How does a binder grip a surface where greasy side chains lie close to charged ones? The target is a RelE/StbE family mRNA interferase toxin from Microcystis aeruginosa. Its site spans helices and a strand, mixing leucines and aromatic rings with arginine, aspartate and lysine, so covering nonpolar surface has to be balanced against burying charge. Every structure and verdict here comes from computation, and no affinity has been measured.

The target sequence is: MQFSLILSARVTEQLNSLPLKTRDRYCKAFYLITSLGPEYRSLRTHRYHERGGKLWGSSASMSLRFYWYFQEKKTIVVVRLDSH

The starting binder, a nanobody numbered sequentially along its chain, is: EVQLVESGGGLVQAGGSLRLSCAASGSIIGPFIMRWYRQAPGKQRELVASIEIDGSIKYVDSVKGRFTISRDNAENTLYLQMNSLKPEDTAVYYCWDRILGVRIEDYWGQGTQVTVSS

In silico complex, binder last:
């Protein structure tokens, strides 16, 4: 895999509370971002600016996004989900 | 952390059947890829069957039509139904899973021996 991935404690809790179908969509996107990289077109990765820092945003589907930042050694840290 | 435990191996006569299980324990968000490998004495470990991320199933040609891979998501358990067993199926069988817990990691079981007598 091209990148490592870490979930924050908050994101882990959110995923465990989601319907299985929604959780699967996030899991597939996490596999894609780690195996093919964040620039893979279907992820629609963009810069995302929030209070306290800059993140990247990527899509698991049209209505499912997740937000993350880089750590050293090609590590993606997912810190927020947005499921509408 | 995640642990994989195989069970269901043993000694069986040619033509017989065995069902292998691989139970995953620990904090699991979702399995990505689930596979069975086998290794006969003096040989390299080979892929036997796989459930890929998209749900597609693959088999090595030598077991196609005789083995069936399946999973139980509620119990985080992977299965291998082995029918019409042959002496050349004799090997240690390993489950291998790529699993998302806190991170994406690969896990191996310790293996279960399958011995097929003629």

What does P31Y do in the binder's CDR1? It is predicted to be advantageous and becomes the running best. Neither proline nor tyrosine touches the target steadily, so any benefit is probably indirect, perhaps through loop shape. Elsewhere, binder Ile104 gains a backbone hydrogen bond to target Leu5, while binder Ile33 leaves target Tyr31.

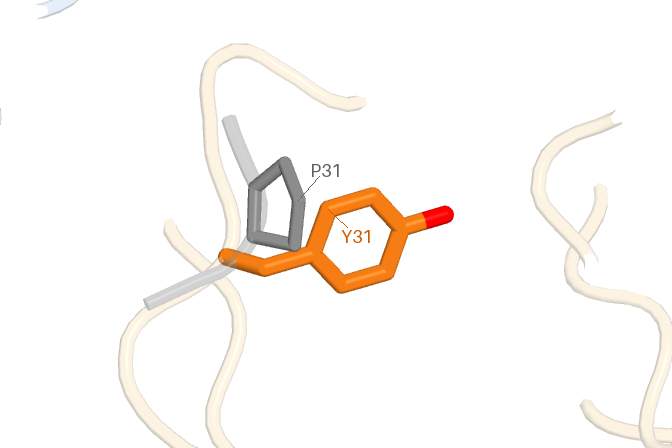
P31Y, with no target residue near enough to draw; close-ups show old side chains in gray, new ones in orange and target residues in blue. Throughout, dashed lines are the polar contacts of just the one model drawn; only those that persist from model to model count as bonds in the text.

How does K58Y in CDR2 fare? This mutation is predicted to be tolerated, with no real change, and is not kept. Neither side chain makes lasting contact with the target.

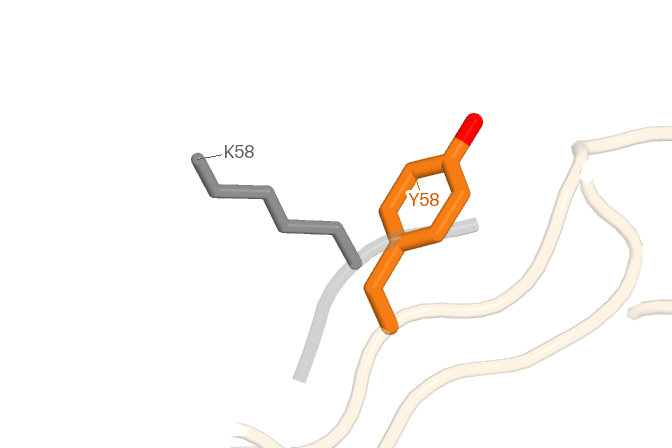
K58Y, with no target residue close enough to show.

What happens with I29R and I104N together? The pair is predicted to be severely damaging. Binder Ile29 had rested against target Leu15 and Arg23, and Ile104 in CDR3 against Met1, Leu5 and Thr34. The variant cannot be placed reliably on the target. Polar groups plausibly suit these largely nonpolar contacts poorly, but neither mutation can be blamed individually.

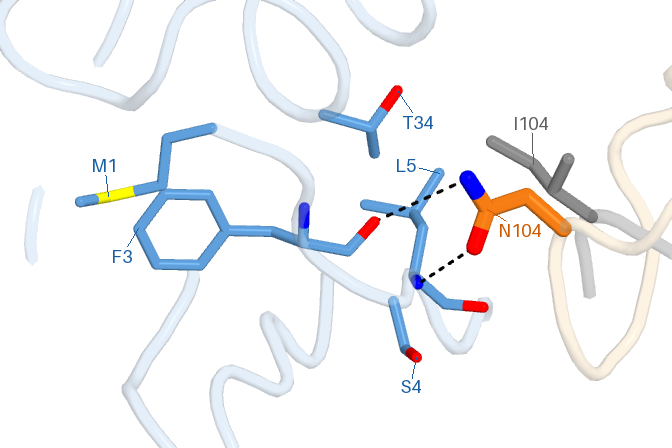
I104N beside target Met1, Leu5 and Thr34.

Does S56N in CDR2 make a difference? It is predicted to be tolerated, leaving the running best as it is. Both small polar residues lack steady target contacts. The backbone bond between binder Ile104 and target Leu5 disappears, apparently at little cost.

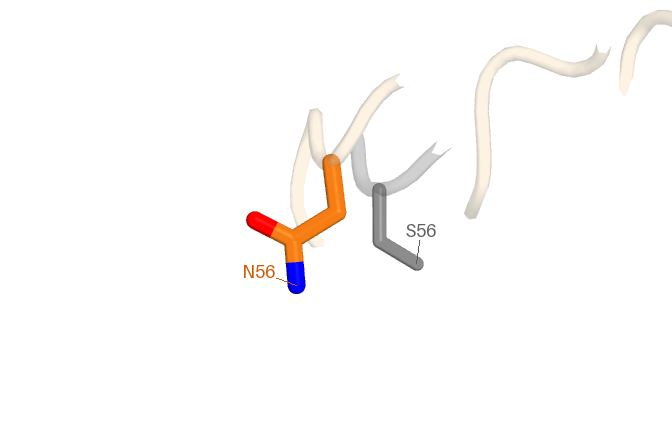
S56N, with no target residue within drawing range.

What about I29L with R98I? This variant is predicted to be heavily damaging. Binder Leu29 keeps target Leu15 but exchanges Arg23 for Asn16. In CDR3, Ile98 retains the arginine's contact with target Met1 and adds Tyr31, while binder Ile104 shifts from Thr34 to Phe30. Altered branching or the lost charge could be responsible; the added nonpolar contacts do not rescue the pair.

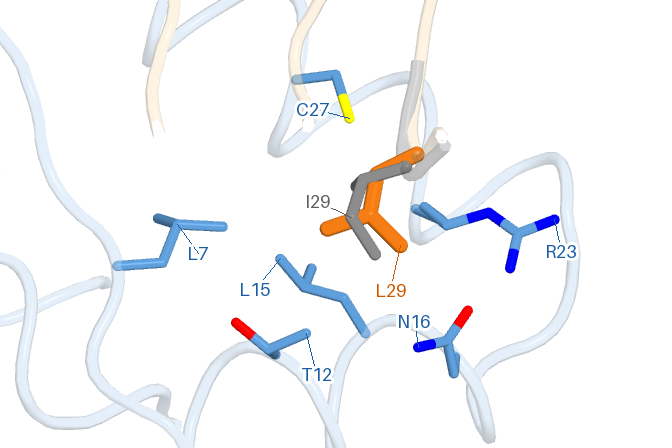
I29L near target Leu15, Asn16 and Arg23.

How do I33E and E105R work out? Together they are predicted to be advantageous, and both enter the running best. Neither original residue had a steady contact. Now binder Glu33 just grazes target Tyr31, and Arg105 still has no partner. Binder Ile53 gains target Lys28, but Phe32 loses Cys27 and Ile104 loses its bond to Leu5. These shifts neither explain the gain clearly nor show which mutation matters.

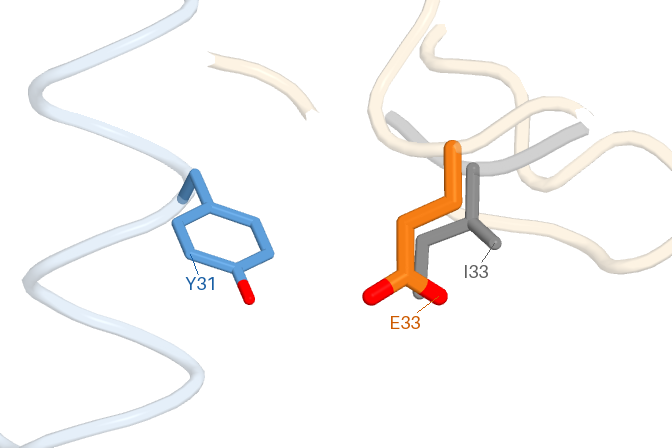
I33E next to target Tyr31.

What follows from G30D in CDR1? The mutation is predicted to be strongly damaging. The glycine only brushed target Cys27; aspartate presses against it and brings a negative charge close to target Asp24. Repulsion is a likely cause, and losing glycine's backbone freedom may contribute. Binder Phe32 also slips from target Met1 and Phe30 toward Cys27, and a new hydrogen bond from binder Glu33 to target Tyr31 does not compensate.

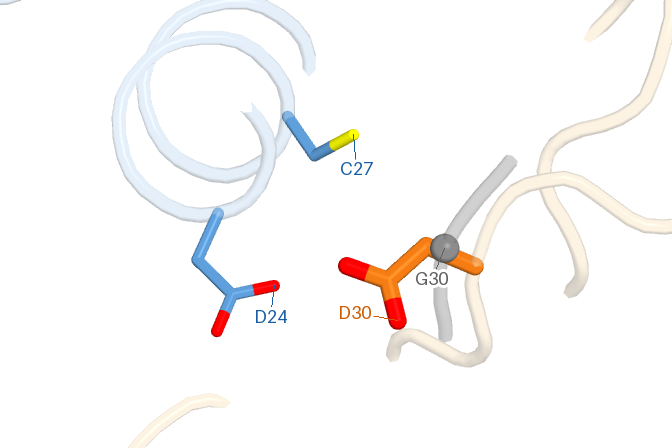
G30D with target Asp24 and Cys27.

What is the effect of L100G in CDR3? It is predicted to be severely damaging. The leucine had nestled against target Leu7 and Phe30, and without it no dependable binding arrangement emerges. Glycine probably both vacates that hydrophobic patch and loosens the loop.

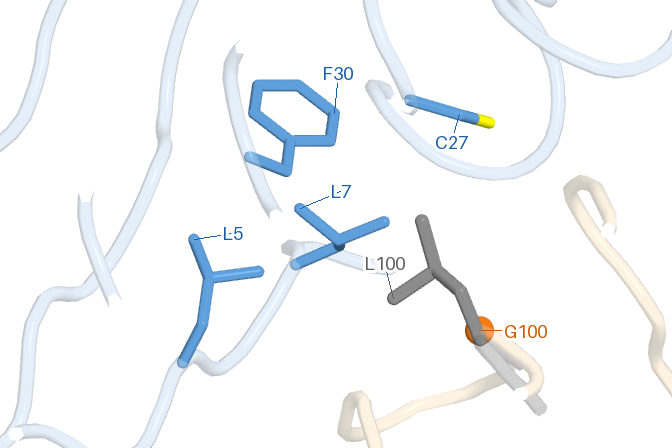
L100G facing target Leu5, Leu7, Cys27 and Phe30.

How does the nearby V102L turn out? This one is predicted to be damaging. Like the valine, binder Leu102 forms a backbone hydrogen bond with target Leu7, and it additionally reaches Thr12. The contacts do not explain the decline, though valine's branched shape may better support an extended backbone.

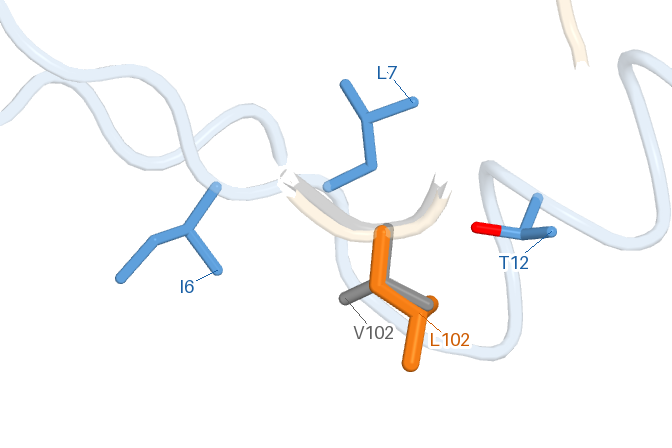
V102L alongside target Ile6, Leu7 and Thr12.

What comes of I53D in CDR2? The change is predicted to be damaging. Isoleucine lay against target Lys28 and Tyr31, whereas aspartate keeps only the tyrosine and forms no salt bridge. This suggests that the lysine serves here as a hydrocarbon surface more than as a charge.

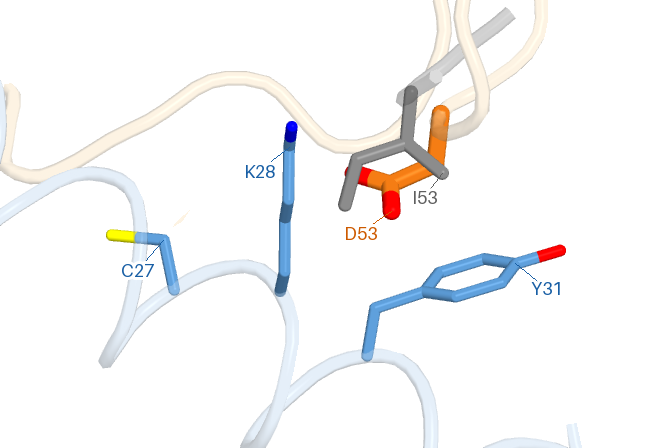
I53D near target Cys27, Lys28 and Tyr31.

And I29V combined with I53L? The combination is predicted to be damaging. Binder Val29 still meets target Leu15 and Arg23, but Leu53 holds Tyr31 and loses Lys28. Binder Phe32 also leaves target Met1 and Phe30, while Glu33 and Arg98 gain hydrogen bonds to target Tyr31. Precise shape seems to matter, although the two mutations cannot be separated.

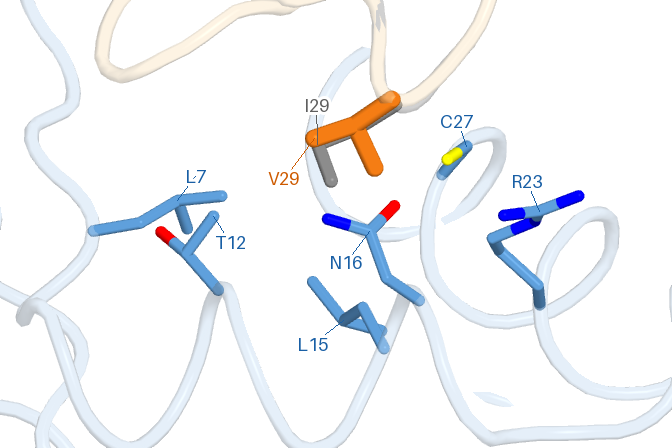
I29V among target Leu7, Leu15 and Arg23.

What does F32L do in CDR1? It is predicted to be damaging. The phenylalanine spanned target Met1, Phe30 and Tyr31; the leucine touches Cys27 and Tyr31 instead. The broad ring probably fits this aromatic surface better, and new contacts from binder Arg98 to target Tyr31 fail to make up the difference.

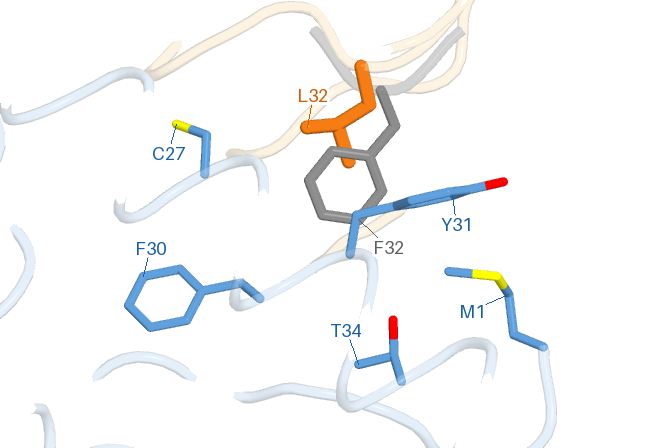
F32L with target Met1, Cys27, Phe30 and Tyr31.

How does E52T in CDR2 compare? It is predicted to be highly advantageous and joins the running best. The glutamate had no stable partner, whereas threonine sits against target Tyr31. Neighbouring binder Ile53 adds target Cys27, though Phe32 loses Met1. A compact, uncharged residue plausibly lets the loop settle against the helix, without a carboxylate that needs to stay hydrated.

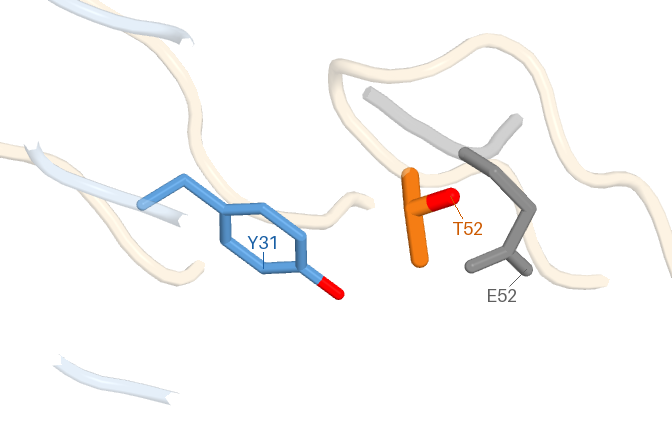
E52T beside target Tyr31.

What happens with L100T? The mutation is predicted to be damaging. Leucine's contacts with target Leu7 and Phe30 give way to glancing ones with Leu5, Leu7 and Cys27, and binder Ile29 moves from target Arg23 to Thr12. As with glycine, the side chain is likely too small to fill the patch, and its hydroxyl is ill suited to it.

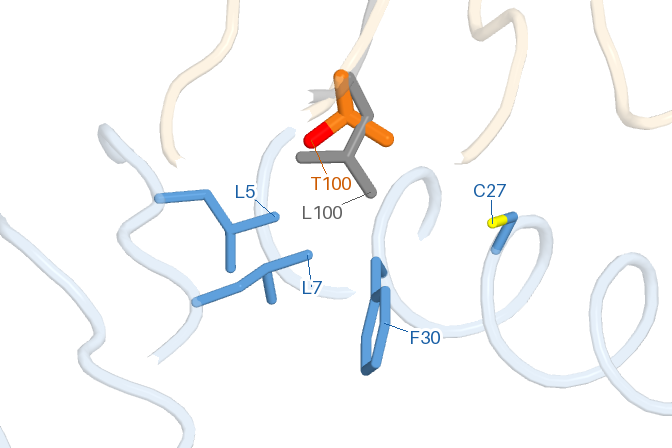
L100T facing target Leu5, Leu7, Cys27 and Phe30.

What about F32L together with I53F? This variant is predicted to be strongly damaging. Binder Leu32 again trades target Phe30 for Cys27. Binder Phe53 keeps target Tyr31 and reaches target Leu32, but gives up Cys27 and Lys28. Since F32L alone hurt an earlier design, it probably contributes, and the bulky ring at 53 may add to the loss.

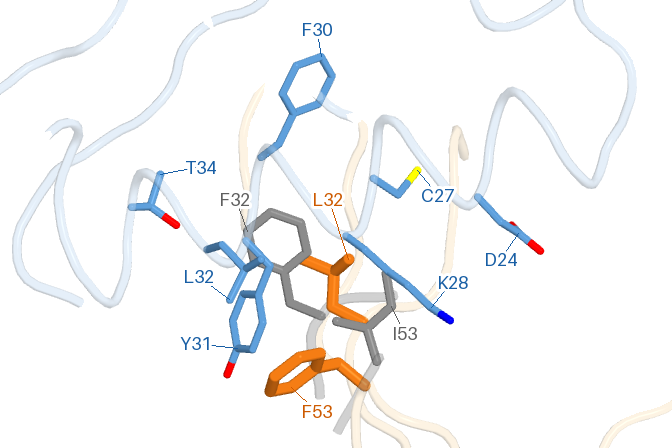
I53F and F32L near target Cys27, Lys28, Phe30, Tyr31 and Leu32.

How does I29N fare? It is predicted to be damaging. Isoleucine now touches target Leu7, Leu15 and Arg23, while asparagine retains only Leu15. A polar amide is probably a poor match for the leucines and the arginine's hydrocarbon stem.

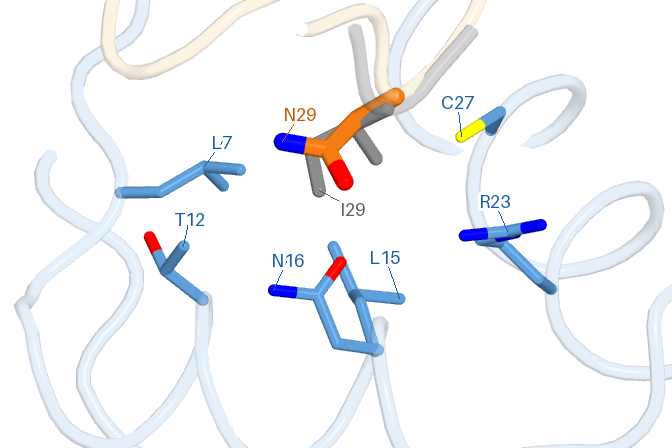
I29N among target Leu7, Leu15 and Arg23.

The best design overall carries P31Y, I33E, E52T and E105R. It is predicted to be far better than the start, and its interface is modelled with confidence.

Its sequence is: EVQLVESGGGLVQAGGSLRLSCAASGSIIGYFEMRWYRQAPGKQRELVASITIDGSIKYVDSVKGRFTISRDNAENTLYLQMNSLKPEDTAVYYCWDRILGVRIRDYWGQGTQVTVSS

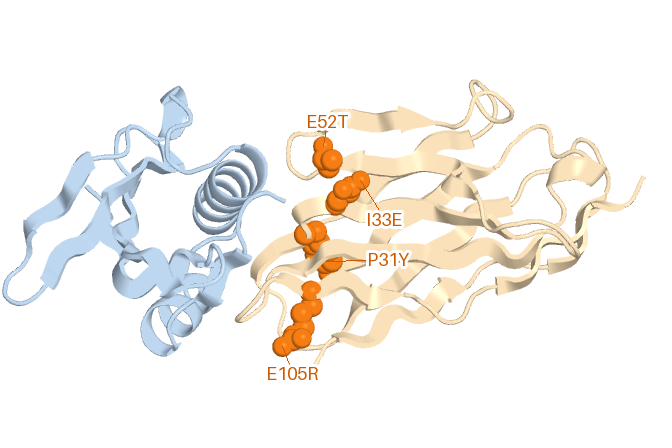
The final complex, with the target pale blue, the binder pale orange and side chains that differ from the start as orange spheres.

What, then, does this target want? The predictions favor closely fitted, mostly nonpolar side chains: binder Ile29 against target Leu7, Leu15 and Arg23, an aromatic Phe32 against Phe30 and Tyr31, and a full-sized Leu100 against Leu7 and Phe30. In CDR2 they favor a small, neutral Thr52 on target Tyr31 and Ile53 across Cys27, Lys28 and Tyr31. Along the target's strand, binder Val102 bonds to the Leu7 backbone, Arg103 rests on Ile6, and Ile104 covers Leu5 along with nearby Met1 and Thr34, though the last two binder positions are never varied alone.

Away from the contacts, the predictions favor tyrosine over proline at binder position 31 and the Glu33 and Arg105 pair, with some freedom at 56 and 58. They argue against acidic residues at binder positions 30, 52 and 53, polar residues at 29, smaller ones at 32 and 100, and assuming that similar hydrophobic side chains are interchangeable.